The target is a BTB domain-containing protein from Neoptera.

Target sequence: MLAISKTMDTGDDHFSLKWNNFRSSLTEGFHDFLQEEMMVDVTLAAEGKFLQAHKLVLSVCSPYFKNLFNVNPCKHPIVILKDVSHNELSYVLQFMYKGEVGVKHEELPSFLKLADTLKLKGLAGVKVEVSYIQNFSYFWWNMQNTHINFHLFSE

Starting binder sequence: SELEGLTPEEGEKLYEEVEKKAIKILKLFKKYIQEDWDLELDIVDDGDVWNLFARAYNDNGEVEKQLIVIGEKVLDALDELYDFIEMLIEIQEQ

Folding the sequences together gives this model.
Amino acid sequence: MLAISKTMDTGDDHFSLKWNNFRSSLTEGFHDFLQEEMMVDVTLAAEGKFLQAHKLVLSVCSPYFKNLFNVNPCKHPIVILKDVSHNELSYVLQFMYKGEVGVKHEELPSFLKLADTLKLKGLAGVKVEVSYIQNFSYFWWNMQNTHINFHLFSE
Amino acid sequence: SELEGLTPEEGEKLYEEVEKKAIKILKLFKKYIQEDWDLELDIVDDGDVWNLFARAYNDNGEVEKQLIVIGEKVLDALDELYDFIEMLIEIQEQ
């Protein structure tokens, strides 16, 4: 439904055109593309089952994914979530694309843990930030910013 | 972080297991990729979880394939990555 209004200003007439239900129309479109697997550019995997998705939507809804995809560019990465059930991953996608999800009571604690790990907007609770400089036993791992890198060069 | 509270000996032993698994993963990944490309396994502790990145760089130096494993324990995440690559190879051979 379109709304049109006229605004008078100091120099020219102009018209304000408003797309009513713009947000719902747009989000329904994103969800349709998810279901049709159109323009998908990332694969999520849990329990050996695959879900296709859009980096744009994941990045908008999750600062964790936003950072992951920006720092690690790839045309179509596969993200394997160890310790996550397929149901929990499906709940996350539903929440990102629809803004709501129904979660079984017994699955809620693990879903909220995953939401916290992914820093989902709208579900991440108050962050309890605890930072310590740890004892000496971590220096040998952490000398290069907690990175371990192995290469196999072509010959 | 899984590394908190480890003694130097525990850390060294964990690293040796990580290295052993990492080498096996890279050899398996090479079998999957089949191209003569540079391969990389990057193991990053993000505080709450580990992020493992298996990357294959094409001839232009761009990442052509990337598998990302997110897990709470580094050895379990490495095992998952290995198992996932085995699955990809089985699919490819069909």

All structures and outcomes here come from computation, and none has been measured in an experiment.

The first variant changes Gly71 to Leu in the binder's third strand, where the glycine only grazes the target's Lys82 and Asp83. Modeling suggests that the binder loses affinity, so the starting design remains the running best. The leucine packs against Lys82, and binder Ile70 gains contact with target Leu81, but backbone hydrogen bonds are lost from Ile70 to Lys82 and from binder Glu72 to Asp83. Glycine may allow a backbone shape that leucine cannot easily adopt.

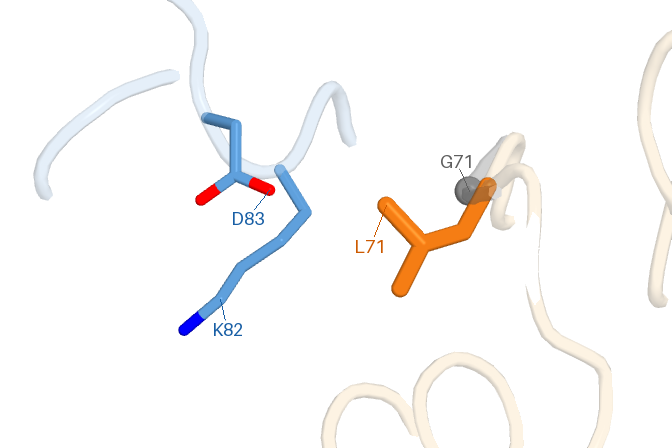
Gly71 to Leu beside target Lys82 and Asp83, with the old residue in gray, the new one in orange and the target's residues in blue. Here and below, any dashes link polar atoms that lie close in one sampled model; some don't hold up in repeat predictions, and the text doesn't count them.

Next comes Glu4 to Leu, in a loop near the binder's N-terminus, where the glutamate has no lasting contact with the target. The binder with this mutation is predicted to outbind the running best, and takes its place. Leu4 packs against the target's Phe139. A nonpolar side chain can cover an aromatic ring without the cost of burying a charge, which probably explains the gain.

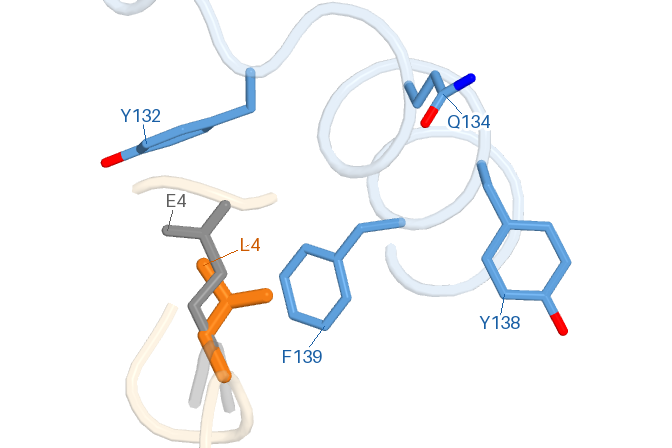
Glu4 to Leu, with target Tyr132, Gln134, Tyr138 and Phe139.

In the binder's second strand, Phe53 rests against the target's Leu68 and Asn72. After the mutation Phe53 to Tyr, the predicted affinity is much lower. The tyrosine keeps Leu68 but loses Asn72, and binder Arg55 now lies against Asn72 without hydrogen bonding to it. Tyrosine adds only a hydroxyl group, so this spot seems to have little room for extra length or polarity.

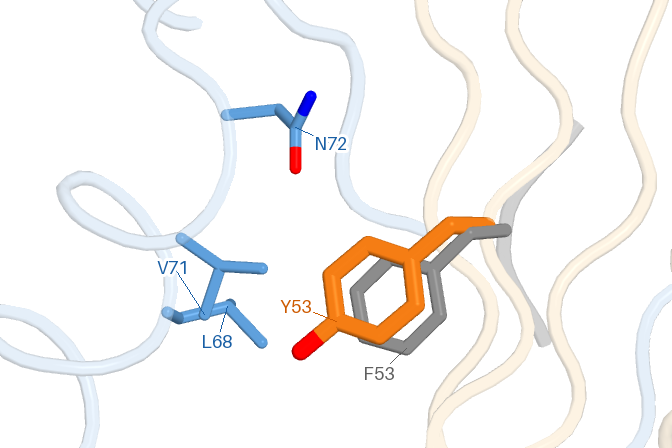
Phe53 to Tyr, with target Leu68, Val71 and Asn72.

Nearby on that strand, Asn51 hydrogen bonds to the target's Tyr64. Upon changing Asn51 to Asp, the modeled affinity is about the same, and the running best stands. Aspartate keeps the bond, plausibly because either residue can accept one from a tyrosine hydroxyl. Elsewhere, binder Asp48 comes close to the like-charged target Asp116, and binder Glu80 loses a salt bridge to target Lys82, with little net effect.

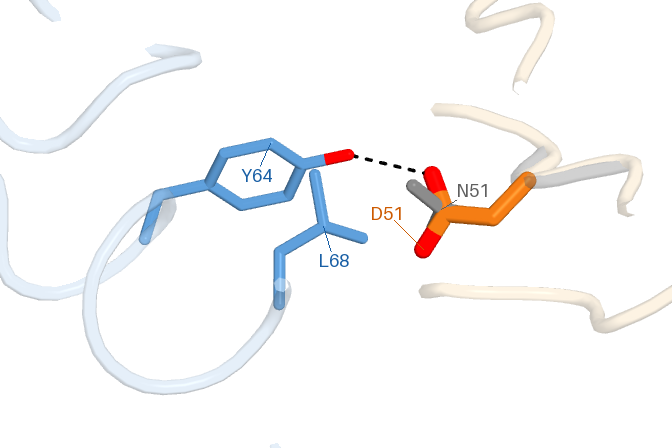
Asn51 to Asp, with target Tyr64 and Leu68.

Val69, in the binder's third strand, packs against the target's Ile80. The binder with Val69 to Ala is expected to underperform the running best. Alanine hardly reaches Ile80, and the binder's salt bridges change too, with Asp48 gaining one to target Lys119 and Glu80 losing the one to Lys82. The likely cost is the missing valine, whose branched side chain both favors a strand and fills the space beside Ile80.

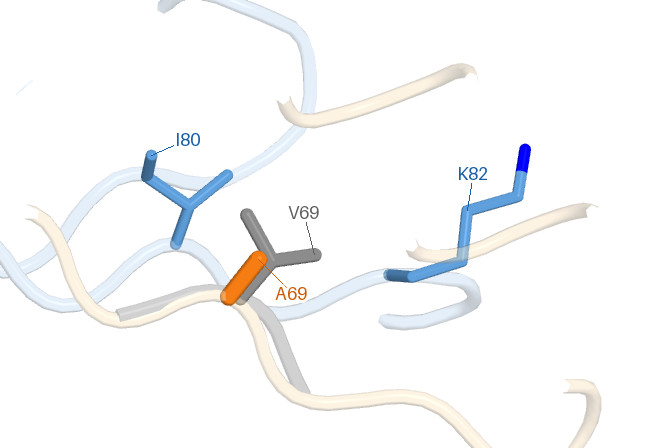
Val69 to Ala, with target Ile80 and Lys82.

The following variant changes Glu40 to Met in the binder's first strand. The glutamate lies against the target's Asn149 and His151 and hydrogen bonds to Asn149. After this mutation, the computed affinity is lower. Methionine still touches His151 but gives up Asn149 entirely. This face of the target strand is polar, and a largely nonpolar side chain is probably a poor substitute for a carboxylate.

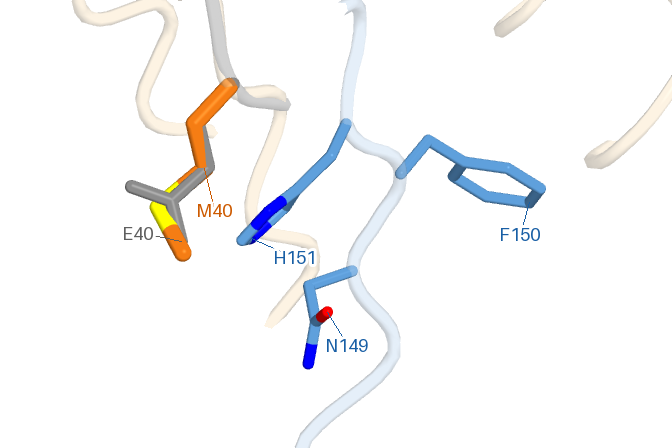
Glu40 to Met, with target Asn149, Phe150 and His151.

In the binder's second helix, Phe84 sits on a hydrophobic patch formed by the target's Ala45, Phe50, Ile78 and Ile80. Modeling suggests that changing Phe84 to Leu costs the binder a great deal of affinity. The complex can no longer be placed with confidence, so there are no reliable new contacts to inspect. Leucine is also hydrophobic, but it may be too small to span the patch as the broad, flat ring does.

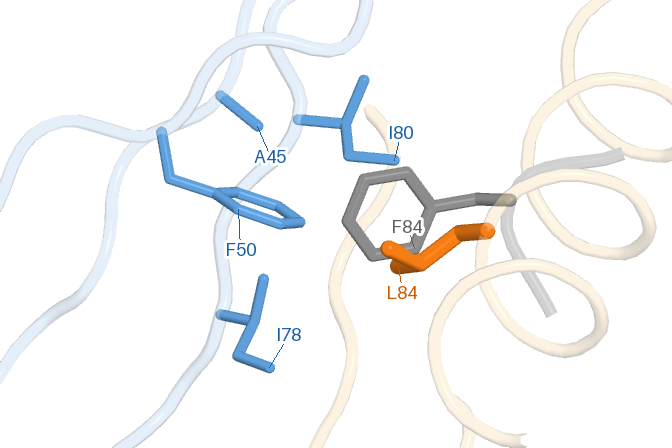
Phe84 to Leu, with target Ala45, Phe50, Ile78 and Ile80.

Leu67, in the binder's third strand, meets the same patch at the target's Ile78. The binder with Leu67 to Ala is predicted to fall far short of the running best. Alanine makes only glancing contact with Ile78 and Ile80, and binder Phe84 loses its contact with target Ala45. This suggests that Leu67 both covers the target and helps hold Phe84 in position.

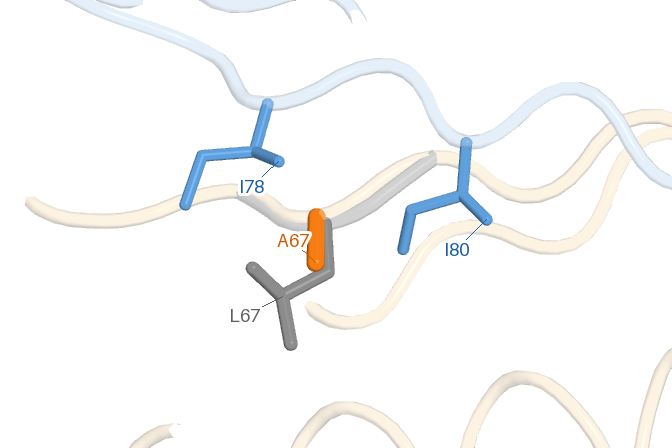
Leu67 to Ala, with target Ile78 and Ile80.

The binder's loop residue Asp36 touches the target's Ser154 and hydrogen bonds to the backbone of Glu155. After the mutation Asp36 to Glu, the predicted affinity is essentially unchanged, and the aspartate stays. The longer glutamate only brushes those residues. They form the very end of the target chain, which is probably mobile enough that contacts there count for little.

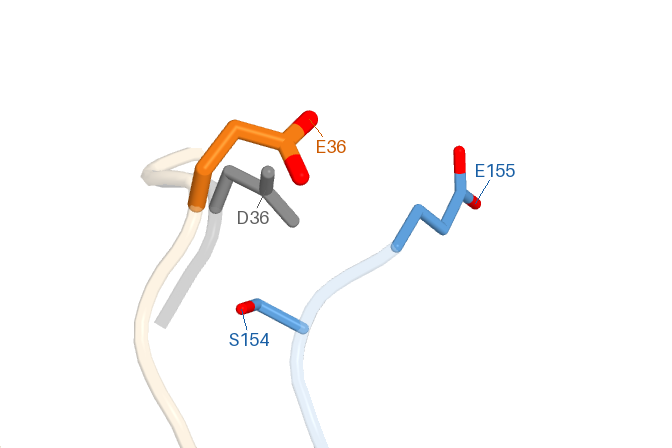
Asp36 to Glu, with target Ser154 and Glu155.

In the loop after the binder's third strand, Glu72 forms a salt bridge with the target's Lys113 but also sits near the negatively charged Asp83. Upon changing Glu72 to Pro, the binder roughly retains its affinity in the model, and the mutation is not carried forward. Proline just grazes Asp83, while binder Leu3 gains contact with target Trp141. Removing the charge takes away an attraction and a repulsion together, and the two may nearly cancel.

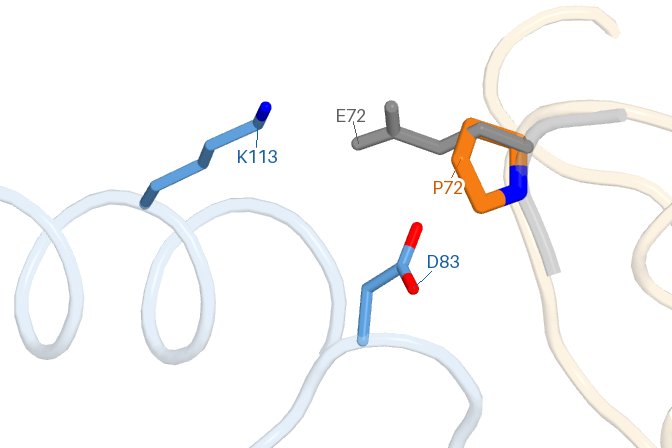
Glu72 to Pro, with target Asp83 and Lys113.

Glu19, in the binder's first helix, packs against the target's Phe150. The binder with Glu19 to Pro is expected to bind more weakly than the running best. Proline still touches Phe150, and binder Asp36 now packs against target Glu155, but binder Tyr15, a helical turn earlier, loses target Ile148. Proline cannot donate the backbone hydrogen bond a helix relies on, so a local distortion is the likely cause.

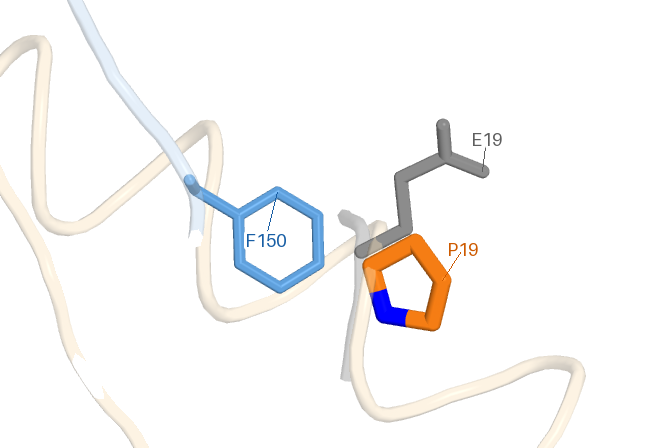
Glu19 to Pro, with target Phe150.

The next mutation is Leu41 to Trp in the binder's first strand, where the leucine's backbone hydrogen bonds to that of the target's Phe150. After this change, the predicted affinity is higher, and the variant becomes the running best, carrying Leu4 and Trp41. The binder shifts on the target, and the tryptophan only lightly touches Ile148, Asn149 and Phe150. Binder Lys30 loses target Leu152, and binder Asp36 lets go of Ser154 and Glu155. These contacts do not explain the gain, though the large ring may favor a better overall fit.

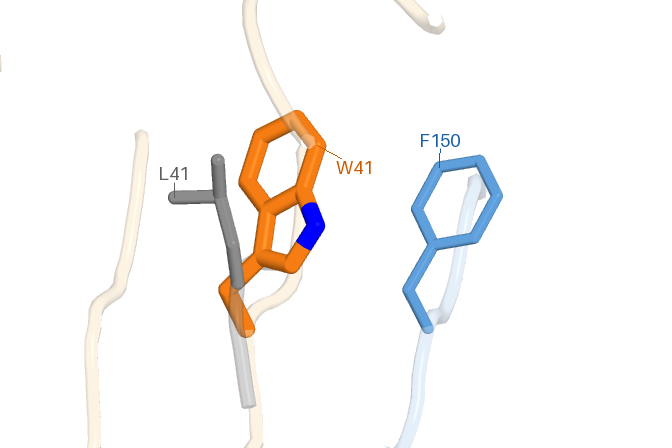
Leu41 to Trp, with target Phe150.

Asn51 to Asp is now tried on this new background, where the binder's asparagine still hydrogen bonds to the target's Tyr64. Modeling suggests that affinity stays about level, so the asparagine remains. The bond to Tyr64 survives, although the binder shifts and its Glu40 loses the hydrogen bond to target Asn149. Both backgrounds point to a position that needs a hydrogen bond partner more than a particular charge.

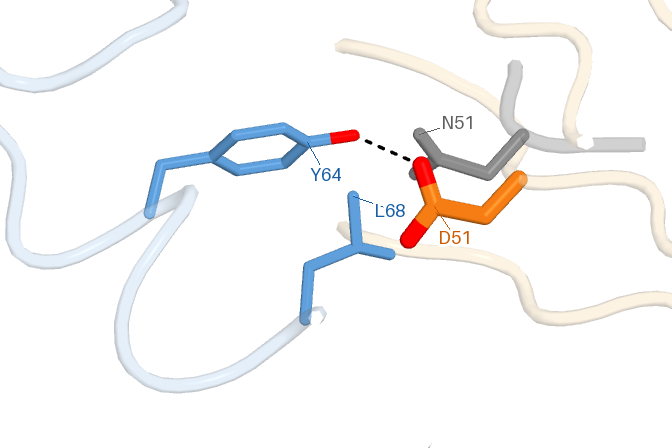
Asn51 to Asp in the Trp41 background, with target Tyr64 and Leu68.

Asp45, in the binder's first strand, has no persistent target contact in the running best. The binder with Asp45 to Thr is predicted to roughly match it, and the mutation is set aside. Threonine finds no stable partner either, which probably explains the flat result. Elsewhere, binder Glu72 loses both its backbone hydrogen bond to target Asp83 and its unfavorable closeness to that residue's charge.

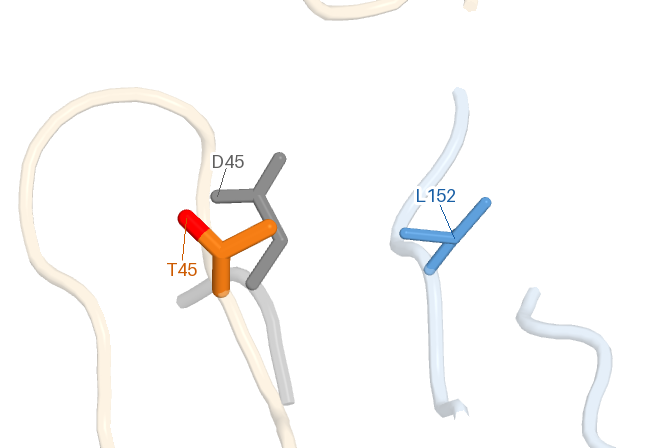
Asp45 to Thr, with target Leu152 and the old binder laid onto the new pose.

In the adjoining binder loop, Asp46 makes only faint contact with the target's Tyr64. After the mutation Asp46 to Met, the computed affinity is higher, making this the running best. Methionine lightly touches the target's Tyr64, Asn67, Trp140 and Trp141. The binder shifts and its Val49 comes to pack on Tyr64, while hydrogen bonds are lost from Glu40 to target Asn149 and from the Glu72 backbone to target Asp83. A flexible nonpolar side chain probably suits these aromatic surroundings better than a charge, though the gain may come partly from the repositioning.

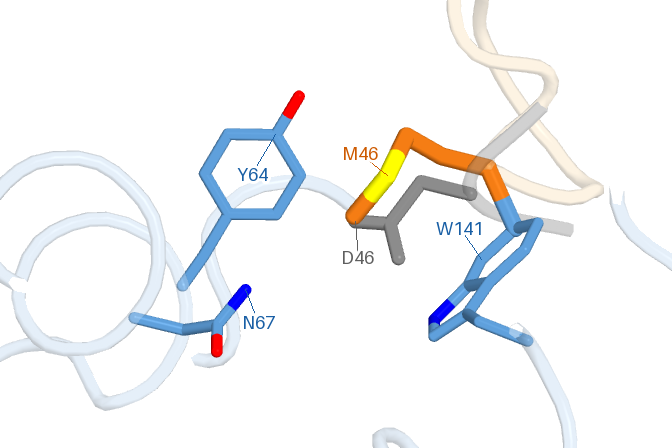
Asp46 to Met, with target Tyr64, Asn67 and Trp141.

The best design overall combines Glu4 to Leu, Leu41 to Trp and Asp46 to Met. It has a confidently modeled interface and is predicted to bind far better than the starting design.

Final binder sequence: SELLGLTPEEGEKLYEEVEKKAIKILKLFKKYIQEDWDLEWDIVDMGDVWNLFARAYNDNGEVEKQLIVIGEKVLDALDELYDFIEMLIEIQEQ

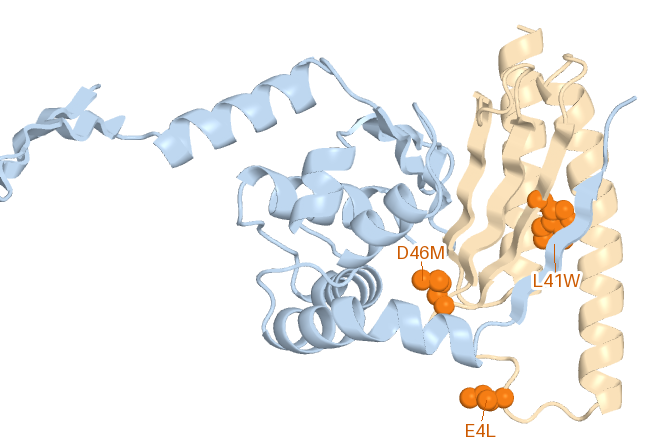
The final complex, with the target in pale blue, the binder in pale orange and the side chains that differ from the start as orange spheres.

The predictions favor a binder whose third strand pairs with the target's backbone at Ile78, Ile80 and Lys82, through binder Gln66, Ile68 and Ile70, with glycine kept at position 71. Beside that pairing, the target's Ala45, Phe50, Ile78 and Ile80 call for full-sized hydrophobic side chains: Phe84, Leu67 and Val69 on the binder. Shrinking any of them lowers predicted affinity, most sharply at 84 and 67. Near target Leu68 and Asn72, binder position 53 strongly prefers phenylalanine to tyrosine, while either asparagine or aspartate at 51 satisfies target Tyr64.

Along the target's C-terminal strand, the models cover Ile148, Phe150 and Leu152 with binder Tyr15, Ile23, Leu26, Trp41 and Ile43. They favor glutamate over methionine at 40 and disfavor proline at 19 in the helix. The substitutions tried at binder positions 36, 45 and 72 make little difference. The predicted gains come from a larger ring at 41 and from replacing loosely engaged acidic residues at 4 and 46 with nonpolar ones near the target's aromatic side chains, although neither Leu4 nor Met46 holds a firm contact in the final model.